Side-chain swaps in a minibinder against a bacterial nucleotidyl transferase domain

The target was a bacterial polymerase nucleotidyl transferase domain-containing protein.

Target sequence: MLDQIISQEELGRFCRHWAIVEMAVFGSVLRDDFGPESDIDVLVTFSTEAEWGLLDHVQMESELAELLGRPVDLLTRRAVERSQNPLRRSEILTTAHTVFAQ

Starting minibinder sequence: PLPERDKQGVLQFYKEYQAAGITSEKEIRMELRKIVKEQLRRQGVEDEKEVDRIADGFINYAVEEAKRQQ

In silico complex, binder last:
Amino acid sequence: MLDQIISQEELGRFCRHWAIVEMAVFGSVLRDDFGPESDIDVLVTFSTEAEWGLLDHVQMESELAELLGRPVDLLTRRAVERSQNPLRRSEILTTAHTVFAQ
Amino acid sequence: PLPERDKQGVLQFYKEYQAAGITSEKEIRMELRKIVKEQLRRQGVEDEKEVDRIADGFINYAVEEAKRQQ
């Protein structure tokens, strides 16, 4: 699915630039109801050395949206694992489909 | 104290608005405040008074530092 939007080479360059060691997609992009209006929900895991802040998240999300040609909702694995909503946490972590891994 | 990377990020965004031709400090503050507050909420800051306090701290830093550098 995602390989029809972006090459593995482009995705790899993005991930290496942002110290992303794993990227996965979840939500509607994995379902039949995914359409041209749908956001792409993305889950990222950073290297342990990465120290990204609030505005880095904004920039990262914007750059990925430009590469994918549509809005992106980018979540970090750390934020999902700390979530106080156990159903959402479990749904994301068990359904996410890895699209890049180092 | 406010995290240094976040301070530098907000300062960079402030300067980018200026470079794009938005010269009103008030307008830049308003736009940056929206962005920073949203990111604080996404990071788990649930108390709106704390969100306001932290965001205003970052914005005030960025405005003063940008003036100092000019």
């Amino acid at each position: 699915m995602l390989d029809q939007i972006i090459s593995q080479e482009e995705l790899g360059r993005f991930c290496r630039h942002w110290a992303i060691v794993e990227m996965a997609v979840f939500g509607s992009v994995l379902r039949d109801d995914f359409g041209p209006e749908s956001d792409i929900d993305v889950l990222v895991t950073f290297s342990t050395e990465a120290e990204w802040g609030l505005l880095d998240h904004v920039q990262m999300e914007s750059e990925l949206a430009e590469l994918l040609g549509r809005p992106v909702d980018l979540l970090t694995r750390r934020a999902v694992e700390r979530s106080q909503n156990p159903l959402r946490r479990s749904e994301i972590l068990t359904t996410a489909h890895t699209v890049f891994a180092q | 104290p406010l995290p240094e990377r976040d301070k530098q990020g907000v300062l960079q965004f402030y300067k980018e608005y200026q470079a794009a031709g938005i010269t009103s400090e008030k307008e830049i503050r308003m736009e940056l405040r929206k962005i920073v507050k949203e990111q604080l909420r996404r990071q788990g800051v649930e108390d709106e008074k704390e969100v306001d306090r932290i965001a205003d701290g970052f914005i005030n830093y960025a405005v003063e530092e940008a003036k100092r550098q000019q």

Every structure and outcome described here was predicted by a model, not measured in an experiment.

The first candidate combined G9I and R42V. In the binder's first helix, Gly9 only grazed target Leu55, while Arg42 in its second helix formed salt bridges with target Glu61 and Asp73 and a hydrogen bond to the backbone of Leu74. With these swaps, the modelled complex seemed far more loosely bound than the start. No reliable pose emerged, perhaps because valine could replace none of the arginine's polar contacts, though the added bulk at position 9 may also have hurt. The start remained the current lead.

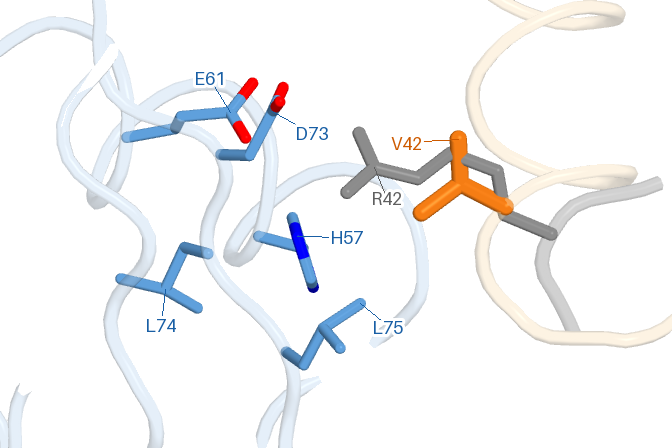
R42V near target His57, Glu61, Asp73, Leu74 and Leu75, with the old side chain gray, the new one orange and target residues blue. Only one of the repeated predictions is pictured each time, with dashes for its possible hydrogen bonds; a bond that most other predictions lack is treated as absent in the text.

Next came R5H with V36Y. The binder's Arg5, in helix one, lay against target Trp52, paired with Asp56 and hydrogen-bonded to the backbone of Glu51. Its Val36, in helix two, had no consistent target contact. The predicted outcome was a large loss of affinity, and the pair was dropped. The binder could not be placed with confidence, but a short, mostly neutral histidine would probably struggle to keep the salt bridge.

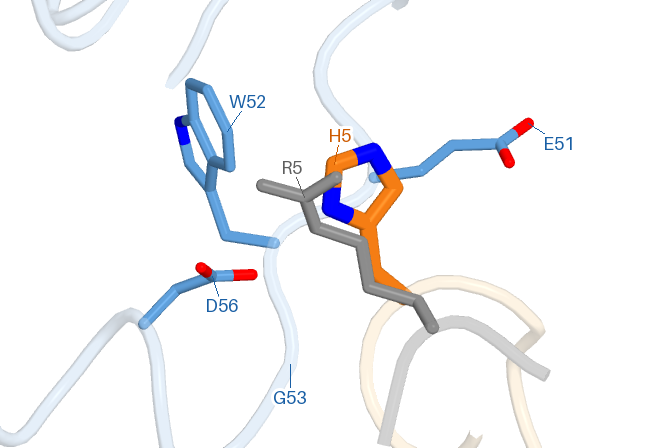
R5H beside target Glu51, Trp52, Gly53 and Asp56.

Another candidate changed the same arginine through R5Q and added F13L, replacing a first-helix phenylalanine that rested on target Leu55 and Val58. The target was predicted to find this a looser partner, so the current lead stayed. The pose was uncertain. Glutamine can donate hydrogen bonds, but its lack of a charge to match target Asp56 was a plausible cost.

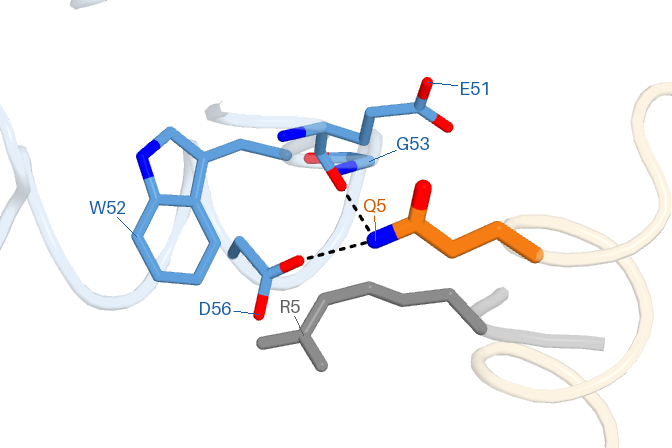
R5Q beside target Glu51, Trp52, Gly53 and Asp56.

R5M and F13H revisited those two binder positions, which faced target Asp56 and Leu55 respectively. With them, the computed complex seemed much more loosely bound, and neither was kept. There was no dependable pose to inspect. Methionine offers length without charge, and histidine is more polar than phenylalanine, so either could have contributed.

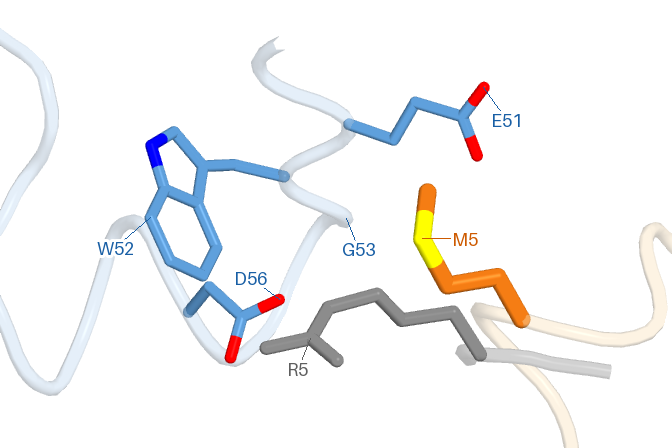
R5M beside target Glu51, Trp52, Gly53 and Asp56.

Q39L and R42F both fell in the binder's second helix, where Gln39 nestled against target Leu54, His57 and Val58, and Arg42 bridged two target acids. The prediction was a steep loss of affinity, leaving the current lead in place. No clear binding mode appeared. A phenyl ring cannot form salt bridges, which suggested the same problem as valine at position 42.

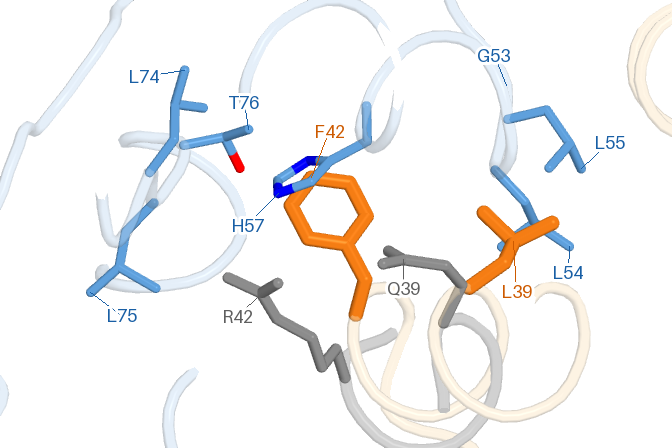
R42F and Q39L laid onto the earlier design's pose, near target Leu54, His57, Leu74, Leu75 and Thr76.

F13H was then paired with F58Q. The binder's Phe13 covered target Leu55 and Val58, and its Phe58 reached from helix three to target Leu54. The target was expected to find this a far looser partner, and the pair was set aside. The pose was unresolved, but two polar replacements at once may have been too much for this hydrophobic patch.

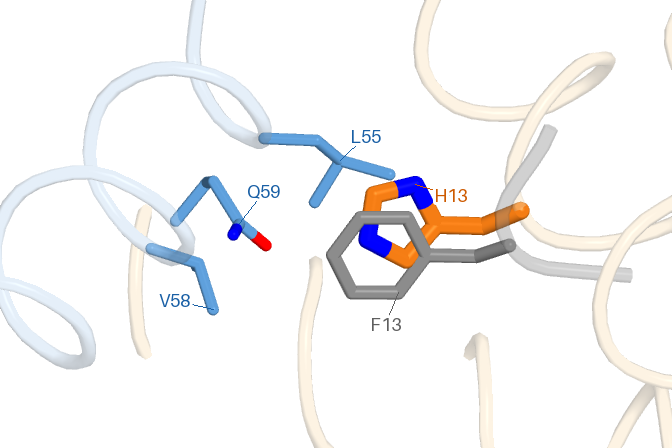
F13H beside target Leu55, Val58 and Gln59.

F13Y and Q39V altered two binder residues that both touched target Val58. With these swaps, the modelled complex seemed more loosely bound, so neither went forward. Without a trustworthy pose, the cause stayed open: tyrosine added a hydroxyl near nonpolar groups, and valine may have lacked glutamine's reach.

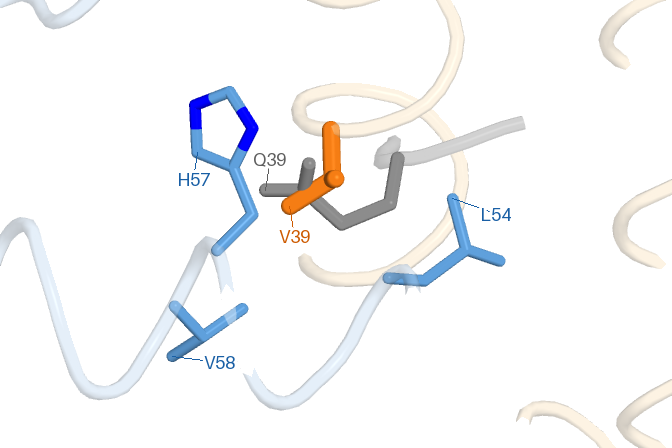
Q39V beside target Leu54, His57 and Val58.

D6N and V10I sat in the binder's first helix. Its Asp6 touched target Leu54 and hydrogen-bonded to that residue's backbone, while its Val10 leaned on target Leu55. The predicted outcome was a large loss of affinity, and the start remained the current lead. No convincing pose was found. Asparagine may have been a weaker acceptor for the backbone hydrogen bond, or isoleucine may have crowded the contact.

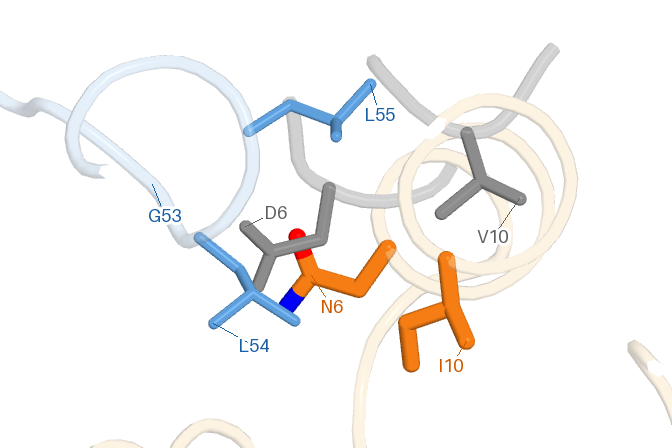
D6N and V10I beside target Gly53, Leu54 and Leu55.

F13L returned alongside E38R. The binder's Phe13 rested on target Leu55 and Val58, whereas its Glu38, in helix two, made no lasting target contact. The target was predicted to find this a tighter partner, and it became the current lead. The new Arg38 formed a salt bridge with target Glu61, and binder Arg42 gained packing against target Asp73 and Leu75. Binder Leu13 only brushed target Leu55, and binder Val10 lost touch with it. Turning a like charge into an opposite one near target Glu61 was a plausible benefit, although neither swap was tried alone.

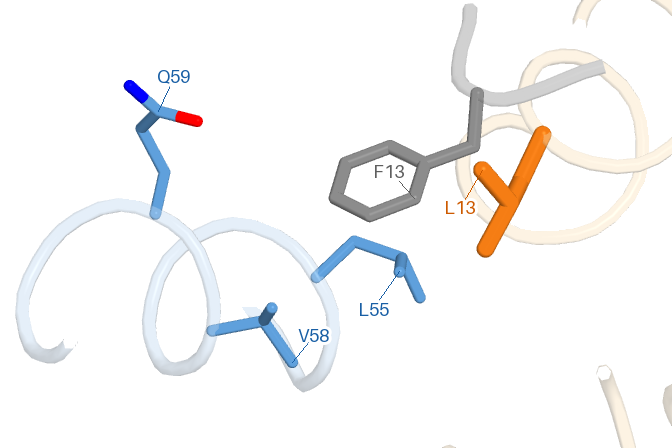
F13L beside target Leu55, Val58 and Gln59.

On that background came R5K and E46N. Binder Arg5 held target Glu51, Trp52 and Asp56, while Glu46, in a binder loop, touched and hydrogen-bonded to target Ser83 and the backbone of Gln84. With both swaps, the computed complex seemed far more loosely bound, and they were discarded. The binder had no reliable placement. Lysine kept the charge, so the loss might have reflected arginine's missing guanidinium group, disrupted loop contacts, or both.

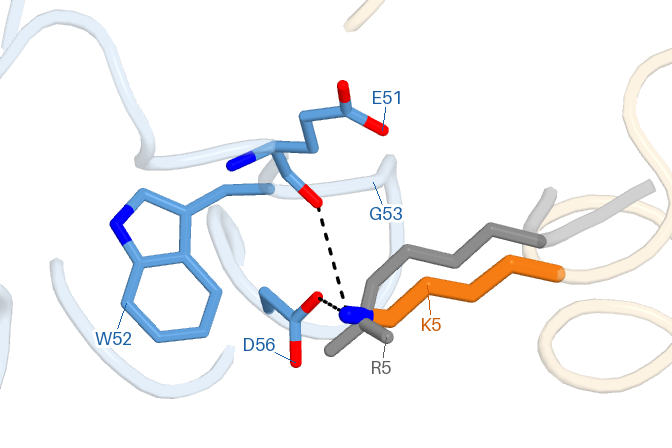
R5K beside target Glu51, Trp52, Gly53 and Asp56.

G9L was tried alone, at the first-helix glycine that skimmed target Leu55. The prediction was a large loss of affinity, so glycine stayed. Although no firm pose emerged, this result and the earlier isoleucine candidate both suggested that the helix approached the target too closely here to fit a bulky side chain.

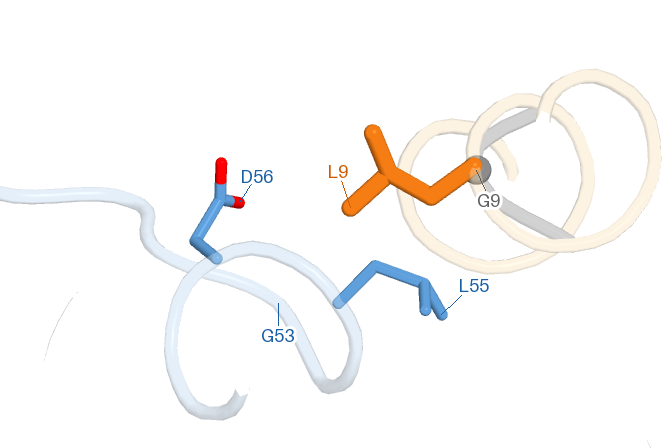
G9L laid onto the earlier design's pose, near target Gly53, Leu55 and Asp56.

R42K was another single swap. In the current lead, Arg42 paired with target Glu61 and Asp73 and lay against Asp73 and Leu75. The target was predicted to find the lysine version a much tighter partner, making it the current lead. Binder Lys42 kept both salt bridges and the contact with target Leu75, and hydrogen-bonded to the backbone of target Leu74, while binder Glu46 stopped packing against target Ser83. These similar contacts did not explain so large a gain, though lysine's compact charged tip may have fitted better between the two acids.

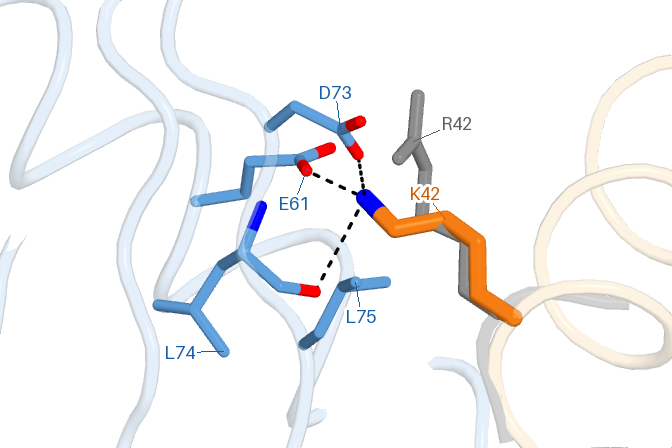
R42K beside target Glu61, Asp73, Leu74 and Leu75.

I35F and G44Y enlarged two binder residues: Ile35 in helix two, which lightly touched target Leu55 and Val58, and Gly44 in a loop, which grazed target Ala79. With them, the modelled complex seemed far more loosely bound, and both were dropped. The phenylalanine settled on target Leu55 and Val58, and the tyrosine met target Leu54 while its backbone hydrogen-bonded to target Arg82. Binder Lys42 and Gln43 gained hydrogen bonds to target Thr76. However, binder Arg38 lost its salt bridge, and binder Arg5 and Gln39 lost their packing against target Trp52 and Leu54 respectively. The rings probably shifted the binder at the expense of more useful contacts.

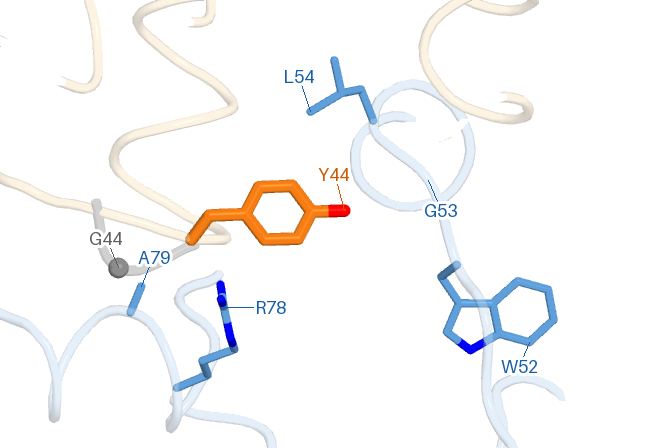
G44Y with the old binder laid onto the new pose, near target Trp52, Gly53, Leu54, Arg78 and Ala79.

M30R replaced a second-helix methionine that had no persistent contact with the target. The predicted outcome was essentially no change in affinity, and the current lead was retained. Binder Glu46 regained its packing against target Ser83, but the new arginine found no steady partner, presumably because it lay too far from the interface.

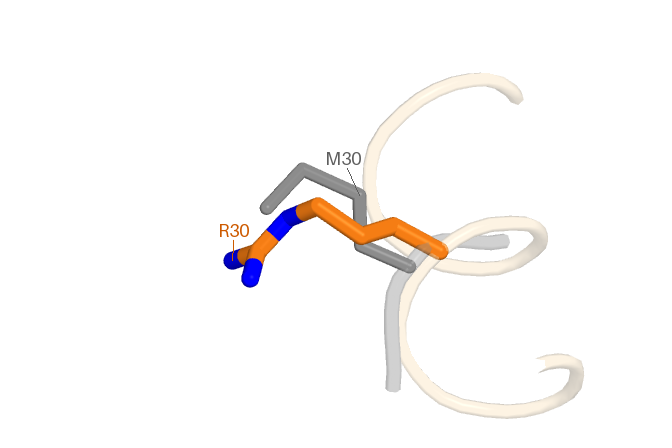
M30R, with no target residue close enough to be drawn.

L13F and Q39G followed. Binder Leu13 only brushed target Leu55, while binder Gln39 spanned target Leu54, His57 and Val58. The target was expected to find this a far looser partner, and it was not kept. The restored phenylalanine pressed on target Leu55, but glycine scarcely reached Leu54 and Val58. Binder Val36 and Gln43 picked up target Leu54, and binder Lys42 traded its contacts with target Leu74 and Leu75 for His57. Removing a central side chain likely unsettled its neighbors, though the phenylalanine may have shared the blame.

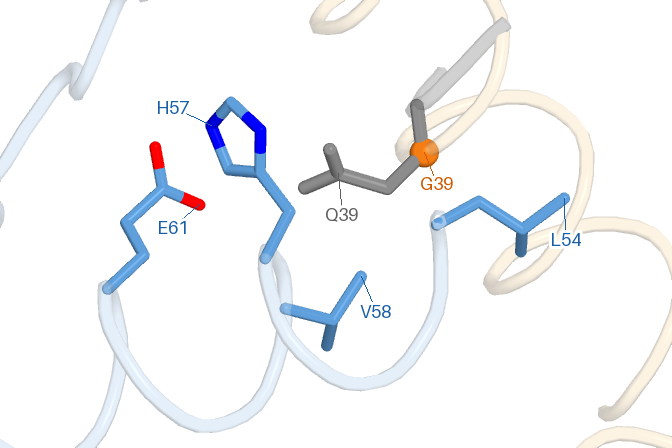
Q39G beside target Leu54, His57, Val58 and Glu61.

L13Q and F58L changed the binder's light contact with target Leu55 and its third-helix contact with target Leu54. With these swaps, the modelled complex seemed more tightly bound, and this became the current lead. Binder Gln13 lay against target Leu55, binder Leu58 only grazed target Leu54, and binder Arg5 gained a contact with target Gly53. Glutamine's methylene groups may have supplied packing while leucine kept position 58 nonpolar, but their contributions could not be separated.

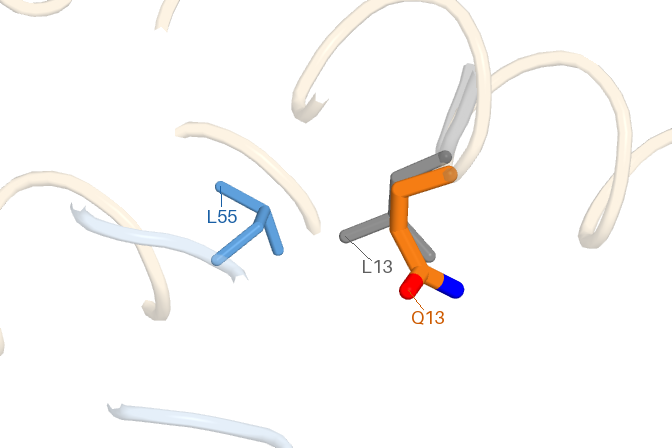
L13Q beside target Leu55.

That candidate was the best overall. It differed from the start by F13Q, E38R, R42K and F58L, and was predicted to bind far more tightly, with a confidently modelled interface.

Final sequence: PLPERDKQGVLQQYKEYQAAGITSEKEIRMELRKIVKRQLRKQGVEDEKEVDRIADGLINYAVEEAKRQQ

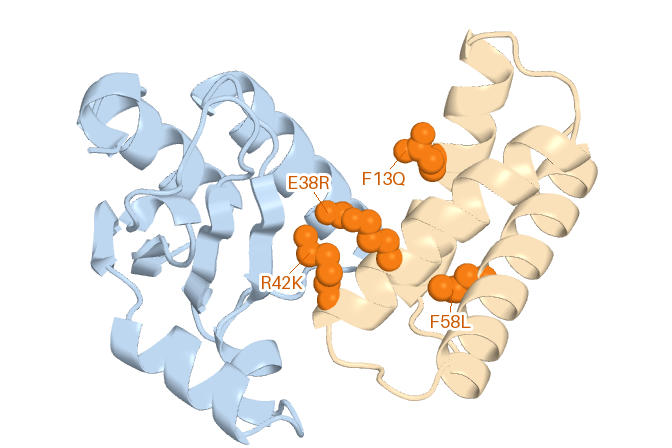
The whole final complex, with the target pale blue, the binder pale orange and side chains that differ from the start as orange spheres.

For this target, the predictions favored a binder that combined well-placed positive charges with a close fit around target Leu54, Leu55 and Val58. The charges were binder Arg5 against target Asp56, binder Arg38 against target Glu61, and lysine in preference to arginine at binder position 42, between target Glu61 and Asp73. The fit came from the binder's Asp6, with its hydrogen bond to the target backbone, along with Gln13, Gln39 and Leu40. Binder Gln43 and Glu46 added contacts with target His57 and Gln84, and binder positions 13 and 58 did not need aromatic rings.

The predictions argued most directly against bulk at binder Gly9. On the less certain evidence of paired swaps, they also disfavored replacing the binder's Arg5 or Gln39, altering Asp6 and Val10 together, putting a hydrophobic residue at position 42, making both 13 and 58 polar, or adding rings at both 35 and 44.